Engineer: The target is an acyltransferase from Blautia, possibly a single domain of it.

Target sequence: MIELADNVRLSFNVTFVTHDGGTWAFRDNKRYADVIRYGKIYVGEHTFIGTGVIIMPGVTIGKRCVIGAGAVITRDIPANSVAVGVPAKVISTTEQYAEKCLKEQRTYNKEEYLRDKRKYLLEWLK

Starting nanobody, numbered sequentially along the chain: QVQLVESGGGSVQAGGSLRLSCAASGSVSSFHEMGWFRQAPGKEREGVAALRILAGVPYYANSVKGRFTVSLDNAKNTVYLQMNSLKPEDTALYYCAAKKEFSYYDEIFEDMDYWGQGTQVTVSA

The predicted pose of the binder on its target:
């Protein structure tokens, strides 16, 4: 039902929705009493799944993706993508995200950061 | 109305290679899944290899894993099946198939919407 490829990383409270609990609303009707639905989920290699992400049934997530915290994944996600939101949308490539991170890292003076971590974090979060 | 046209079938000796092509009449980027099935005489049709188009993730039957590779050329609207290290048991009519729409509750290789006419692959001992 759920397959995670090599080097997939999950943060806290990731939910894989694999079955249709909504059938409860009508399964007391004899016509529908035996209705069961489920969908397989696959997460490609080296993909990171953020905290509180919900992945809907039948979704395939490509390799080397970054799935932002709190996202709800309702459709397949292309490889090398950063996806966020509810419903999740691709907002950049993983490479674009990596370049942004590298650029922002370079604006830190590492020695200055270690001396005054609070100041740097407050400036950066503005 | 989608048309899928297979080509590249033929005869080859065991250990050989073939590449099958499946040309789609529309944009392959509009499909959820495309893949290859095969049917040997007297046997049921079985899934061989498929590609989740958007995610770029391939799926393979255990019997072909490591020997077959499915791939996509978006510019040519064509899905390929590279078949290496062919064995006599790979002899079958090979079909291209496509699934148009995502569904939360469908599985890989299931409920394909469009089918090609098939191309014969024959592997002699």
């Amino acid at each position: 039902m759920i397959e995670l490829a090599d080097n997939v990383r999950l943060s806290f409270n990731v939910t894989f929705v694999t079955h249709d609990g909504g059938t409860w609303a009508f399964r007391d009707n004899k016509r529908y009493a035996d209705v069961i639905r489920y969908g397989k989920i696959y997460v490609g290699e080296h993909t990171f799944i953020g905290t509180g992400v919900i992945i809907m049934p039948g979704v395939t997530i490509g390799k080397r993706c970054v799935i932002g915290a709190g996202a709800v994944i309702t459709r397949d996600i292309p490889a090398n993508s950063v996806a966020v939101g509810v419903p999740a949308k691709v907002i950049s490539t993983t490479e674009q995200y990596a370049e942004k991170c590298l650029k922002e890292q370079r604006t830190y003076n590492k020695e200055e950061y270690l001396r005054d971590k609070r100041k740097y974090l407050l400036e950066w979060l503005k | 109305q989608v048309q899928l046209v297979e080509s590249g079938g033929g005869s080859v000796q065991a250990g050989g290679s073939l590449r099958l092509s499946c040309a789609a009449s529309g944009s392959v980027s509009s499909f959820h899944e495309m893949g290859w099935f095969r049917q040997a005489p007297g046997k049921e049709r079985e899934g061989v290899a498929a590609l989740r188009i958007l995610a770029g993730v391939p799926y393979y039957a255990n019997s072909v894993k490591g020997r077959f590779t499915v791939s996509l050329d978006n510019a040519k609207n064509t899905v390929y099946l590279q078949m290496n290290s062919l064995k006599p048991e790979d002899t079958a009519l090979y079909y291209c198939a496509a699934k148009k729409e995502f569904s939360y509750y469908d599985e890989i290789f299931e409920d394909m919407d469009y089918w090609g006419q098939g191309t014969q692959v024959t592997v002699s001992a």

Analyst: All structures and binding outcomes here are computational predictions, not measurements.

Engineer: What happens with L54K and A55M in the nanobody's CDR2?

Analyst: The pair gives a large predicted loss. In the parent sequence, L54 rests against target D76 and P78, and A55 against target T60, but this variant has no reliable binding pose. Either long side chain could be responsible.

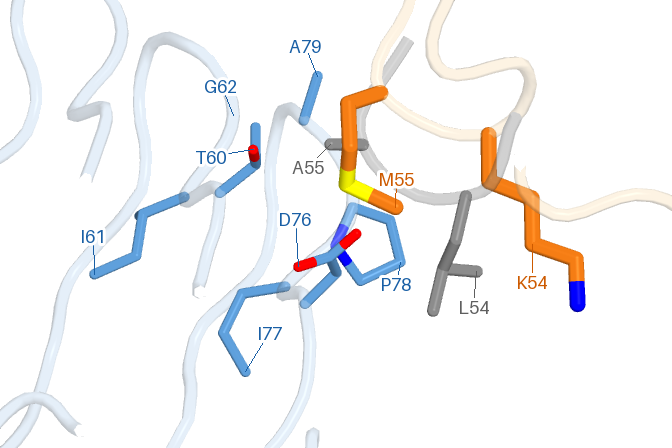
Binder replacements L54K and A55M near target T60, D76 and P78, with old side chains gray, new ones orange and target residues blue. Throughout, dashed lines are the polar contacts of just the one model drawn; the text goes by what most predictions agree on, which may be fewer bonds.

Engineer: What about L54I with S103T in CDR3?

Analyst: Predicted binding is essentially unchanged, so the parent sequence stays. Isoleucine covers target D76 and P78 as leucine does, and neither residue at 103 makes a lasting contact. Binder Y59 gains contact with target K40, while binder Y104 trades its M56 contact and G58 backbone hydrogen bond for a backbone bond to target R37.

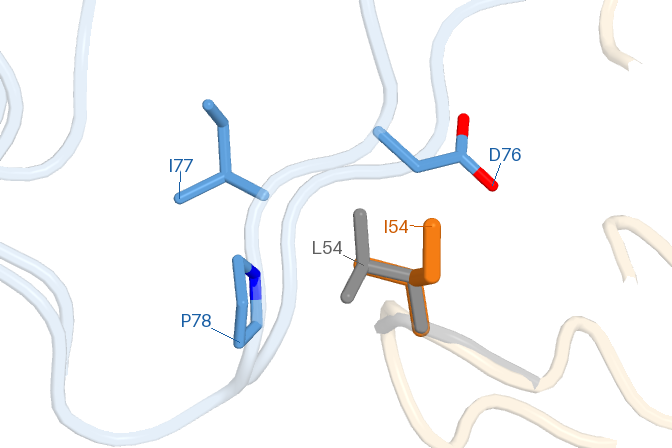
L54I beside target D76, I77 and P78.

Engineer: And A55S together with F102G?

Analyst: That is predicted to be strongly deleterious, and the nanobody finds no dependable pose. The ring of F102 in CDR3 normally lies against target G58, V59 and R75. Glycine removes that surface and may loosen the loop, though the serine could also contribute.

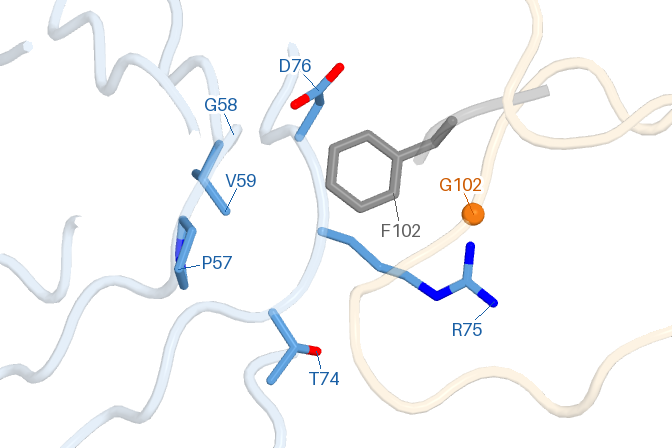
F102G with target G58, V59 and R75.

Engineer: How does A55V fare alone?

Analyst: It ranks far worse, with an uncertain pose. Valine adds just two methyl groups, which suggests that alanine fits against target T60 with little room for a branched side chain.

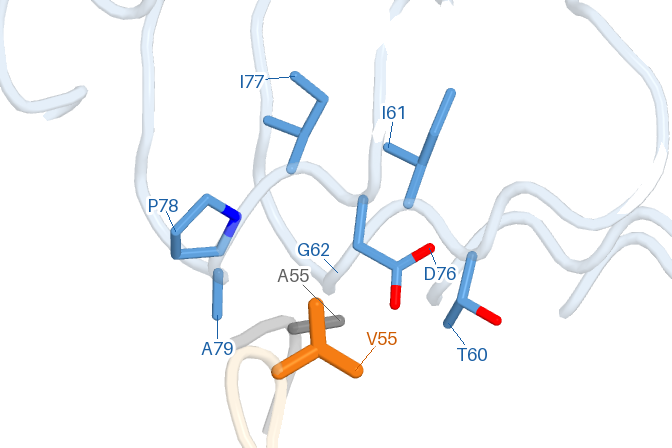
A55V near target T60, I61 and G62.

Engineer: Suppose A55F is combined with H32R in CDR1.

Analyst: Predicted binding is sharply reduced. Binder H32 only grazes target D76, and although arginine could in principle pair with that acid, no trustworthy pose emerges. A phenyl ring may crowd target T60, but the two effects cannot be separated.

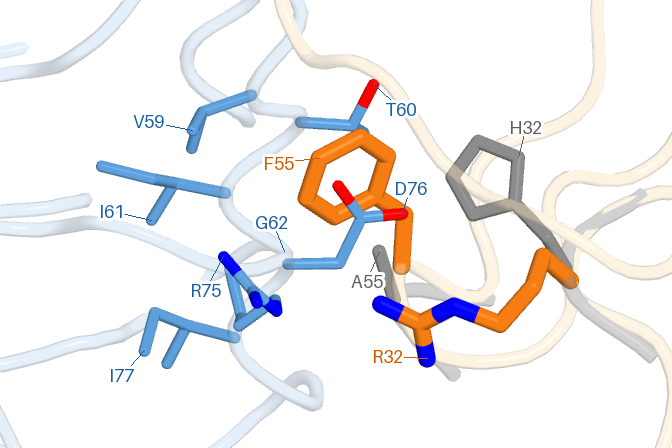
A55F and H32R laid onto the parent's pose, near target T60, R75 and D76.

Engineer: What do L54I and A55I do together?

Analyst: They bring a large predicted loss, with no settled pose. Since an earlier variant tolerates I54, the likelier cause is the branched isoleucine replacing alanine against target T60.

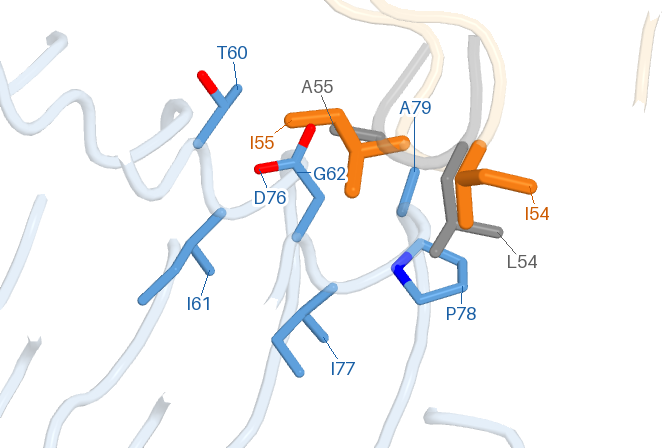
L54I and A55I laid onto the parent's pose, near target T60, D76 and P78.

Engineer: What is the effect of Y105D in CDR3?

Analyst: It ranks far below the parent sequence and cannot be placed reliably on the target. Tyrosine spans target D20, R37, Y38 and P57. Aspartate is probably too short to cover them, and its charge may be unwelcome near D20.

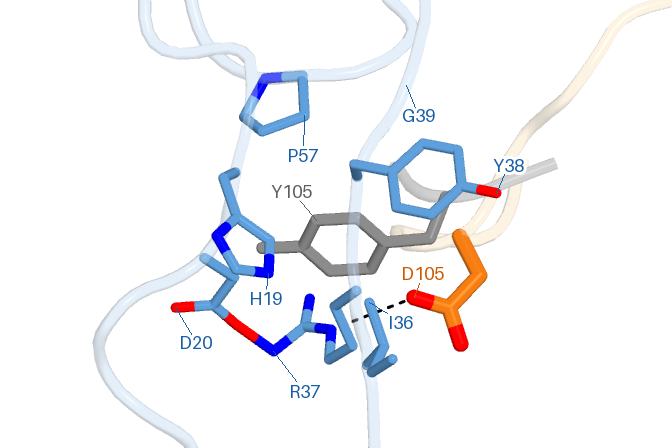
Y105D among target D20, R37, Y38 and P57.

Engineer: How about Y59I in CDR2, with S103K?

Analyst: Predicted binding is reduced. Y59 lies against target Y42 and hydrogen-bonds to T60, whereas isoleucine only brushes Y42. K103, like serine, makes no lasting contact. Binder Y105 gains a hydrogen bond to target D20, and binder Y104 loses its backbone bond to G58. Lost aromatic packing is a plausible cause, though not an isolated one.

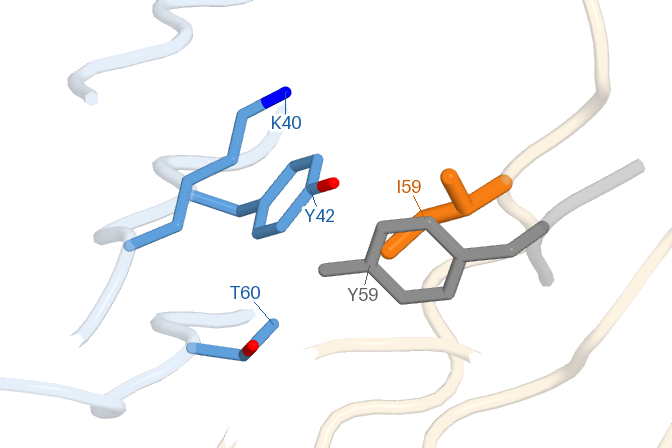
Y59I beside target K40, Y42 and T60.

Engineer: And F102I with Y104D?

Analyst: This variant ranks worse. Binder Y104 normally sits against target M56, P57 and T74, hydrogen-bonds to R75 and pairs its backbone with G58. Aspartate manages only a faint contact with target R37, and I102 just skims R75. Binder Y59 picks up target K40, but that apparently cannot make up for two missing rings.

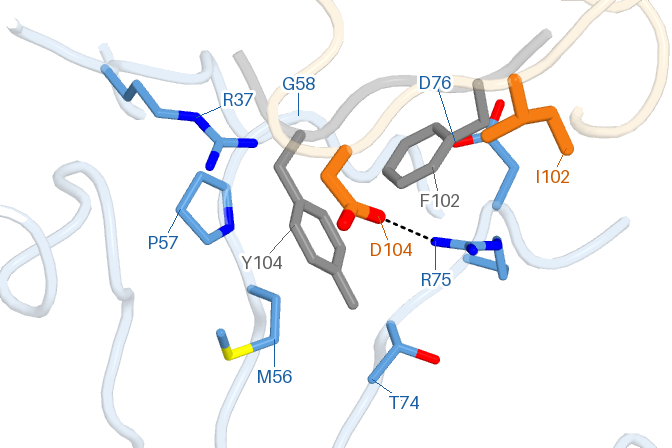
F102I and Y104D near target R37, M56, P57, G58, T74 and R75.

Engineer: What does L54Y do?

Analyst: It is predicted to be deleterious. Tyrosine still meets target D76 and P78, and binder A55 even gains contact with D76. The contacts do not explain the loss, though an aliphatic side chain may simply fit better.

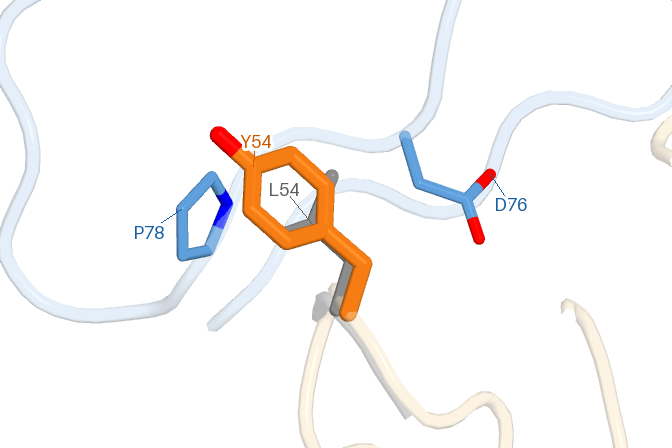
L54Y beside target D76 and P78.

Engineer: What about F102I by itself?

Analyst: The predicted loss is large, and the pose becomes unreliable. Isoleucine is hydrophobic too, so the flat ring probably matters against target G58, V59 and R75. The contacts do not show why the loss is milder when Y104D accompanies it.

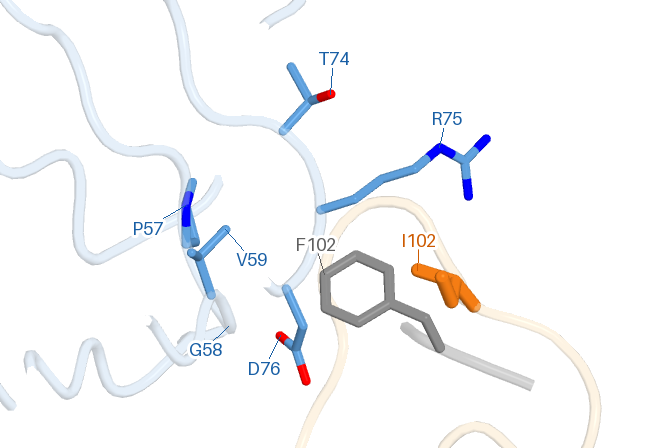
F102I with target G58, V59 and R75.

Engineer: How do Y104W and Y105K fare as a pair?

Analyst: They give a predicted loss. Tryptophan leans on target R37 in place of tyrosine's contacts with M56, P57, G58, T74 and R75. Lysine gives up the patch around target Y38 and hardly reaches I36. Both positions lose their original partners, so neither can take the blame alone.

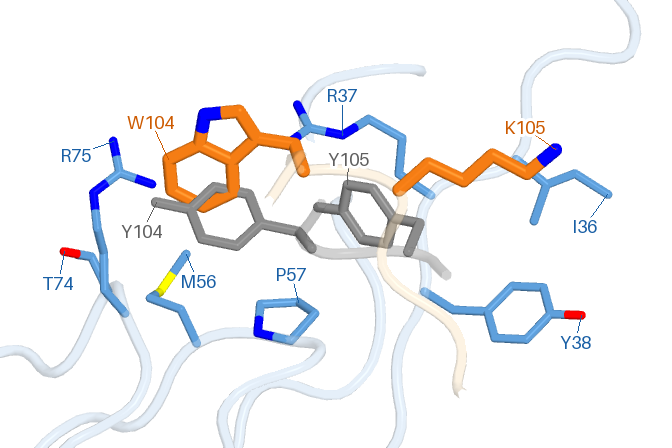
Y104W and Y105K near target I36, R37, Y38, M56, P57 and T74.

Engineer: And A55L with Y105M?

Analyst: Predicted binding is greatly reduced, with no credible pose. Leucine adds bulk next to target T60, and methionine removes the ring lying on target Y38 and P57. Either could be enough, given the single replacements at those positions.

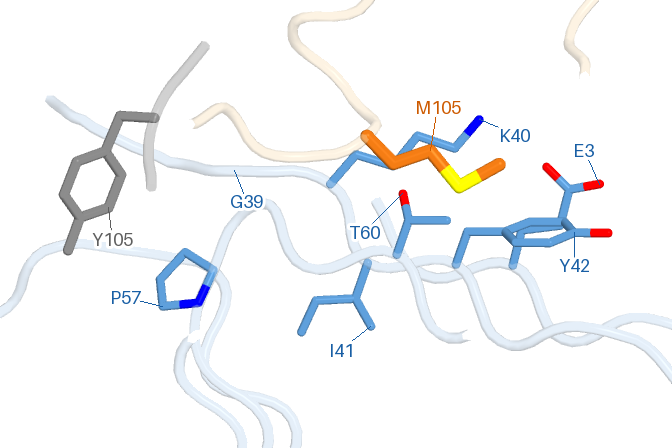
Y105M laid onto the parent's pose, with target G39, K40, Y42 and P57.

Engineer: What happens with Y105I?

Analyst: It ranks far worse and leaves the pose in doubt. With both aspartate and isoleucine faring badly, unwanted charge cannot be the whole story. The target surface formed by D20, R37, Y38 and P57 seems to need tyrosine's breadth and reach.

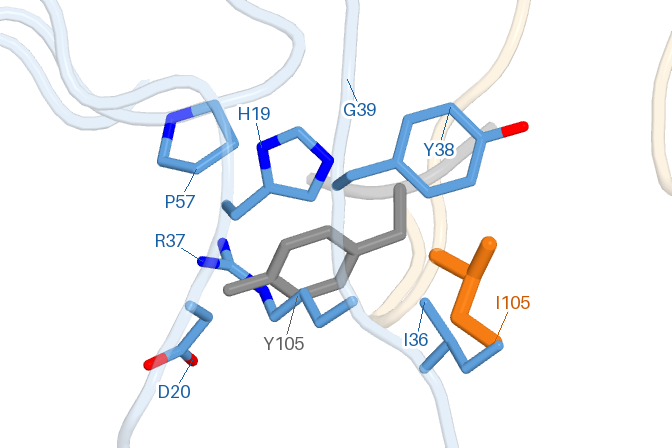
Y105I among target D20, R37, Y38 and P57.

Engineer: What about Y59F?

Analyst: Predicted binding is improved, and this variant becomes the parent sequence. Phenylalanine keeps the packing against target Y42 while dropping the hydrogen bond to T60. The ring therefore appears to be the useful part. The hydroxyl's bond may not repay the cost of shedding water, though the contacts alone do not explain the gain.

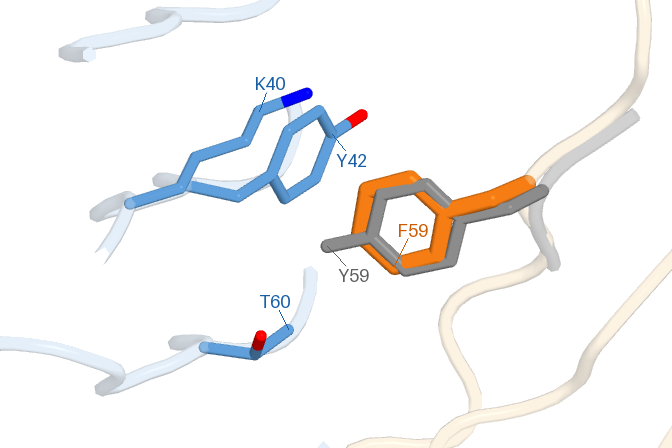
Y59F beside target K40, Y42 and T60.

Engineer: How does L54I behave on that background?

Analyst: It is predicted to be neutral and is not carried forward. Isoleucine again covers target D76 and P78, so this site seems indifferent to where a side chain of that size branches.

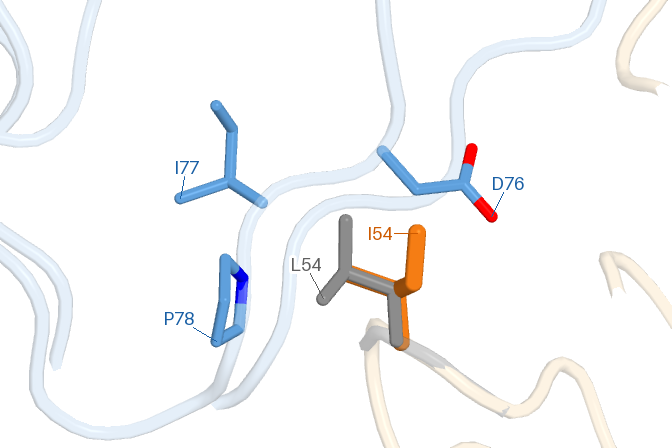
L54I next to target D76, I77 and P78.

Engineer: And R52K in CDR2 with E107Q in CDR3?

Analyst: The pair gives a predicted gain, and both join the parent sequence. Lysine preserves arginine's salt bridge to target D76, its hydrogen bonds to T60 and the G58 backbone, and its packing on T60. E107 only grazes target Y38 and K40, whereas glutamine rests on Y38 and hydrogen-bonds to its backbone. An amide can donate a hydrogen bond where a carboxylate cannot, which may help, but neither replacement is tested alone. The gain comes despite binder F102 losing contact with target V59 and binder Y104 losing its bond to R75.

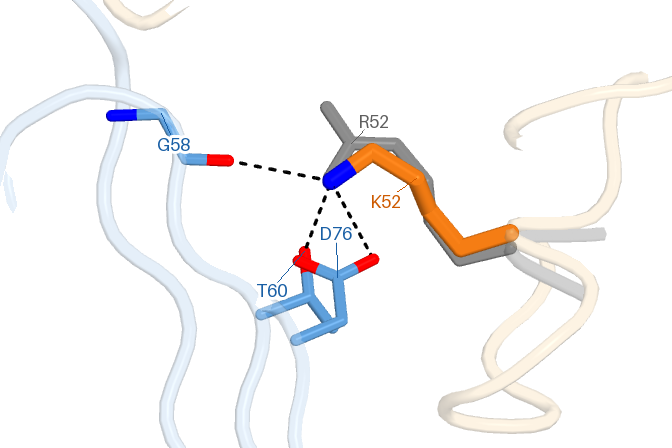
R52K with target G58, T60 and D76.

Engineer: What do L54V and D106T do?

Analyst: They are predicted to be beneficial, and both are kept. The smaller valine still covers target D76 and P78. In CDR3, D106 has no lasting contact, while threonine lightly touches target Y38, and neighboring Q107 gains a hydrogen bond to the target K40 backbone. The loop may sit better without the acid, but the credit cannot be divided.

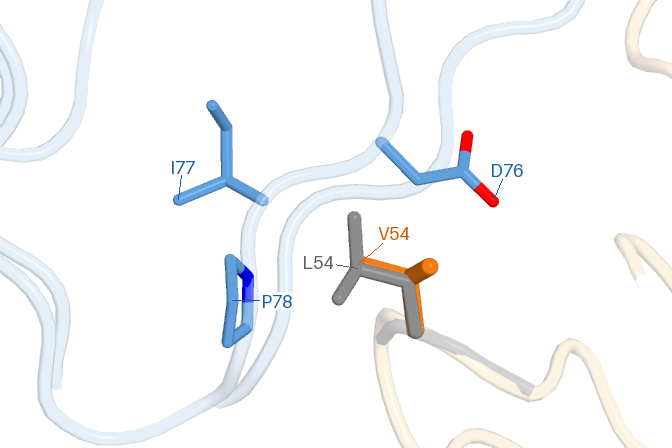
L54V beside target D76, I77 and P78.

Engineer: Which design ranks best overall?

Analyst: The one carrying R52K, L54V, Y59F, D106T and E107Q. It ranks far better than the starting nanobody, and its interface is predicted with confidence.

Final sequence: QVQLVESGGGSVQAGGSLRLSCAASGSVSSFHEMGWFRQAPGKEREGVAALKIVAGVPFYANSVKGRFTVSLDNAKNTVYLQMNSLKPEDTALYYCAAKKEFSYYTQIFEDMDYWGQGTQVTVSA

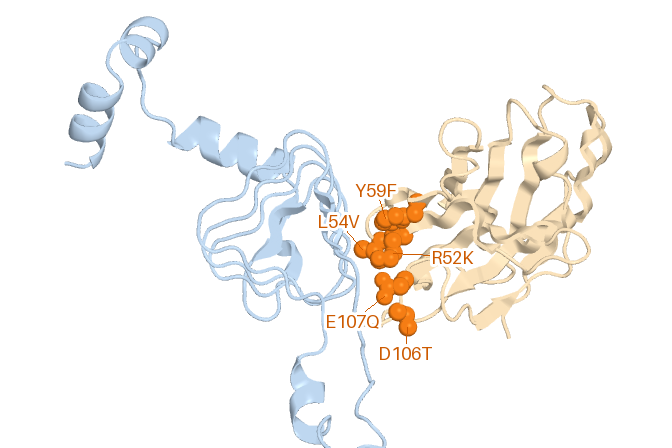
The whole final complex, with the target pale blue, the binder pale orange and side chains that differ from the start as orange spheres.

Engineer: What does this target want from a binder?

Analyst: The predictions favor an interface shared by CDR2 and CDR3 on a surface made mostly of target loops. In CDR3, they favor three aromatic residues: F102 against target G58 and R75, Y104 against M56, P57 and T74, and Y105 against D20, R37, Y38 and P57. Beside them, neutral polar T106 and Q107 suit the target's Y38 region, with glutamine bonding to the backbone, although each is seen only as part of a paired change.

In CDR2, the favored design has a positive side chain at 52 to pair with target D76, a modest aliphatic one at 54 against D76 and P78, and alanine at 55 against T60. Binder V57, which is never varied, covers target Y42 and T60, and phenylalanine is preferred to tyrosine at 59 against Y42.

The predictions argue against enlarging binder position 55, putting tyrosine at 54, or trading the rings at 59, 102, 104 and 105 for aliphatic or charged side chains. That evidence is firmest at 55, 102 and 105, where single replacements each cause a large predicted loss.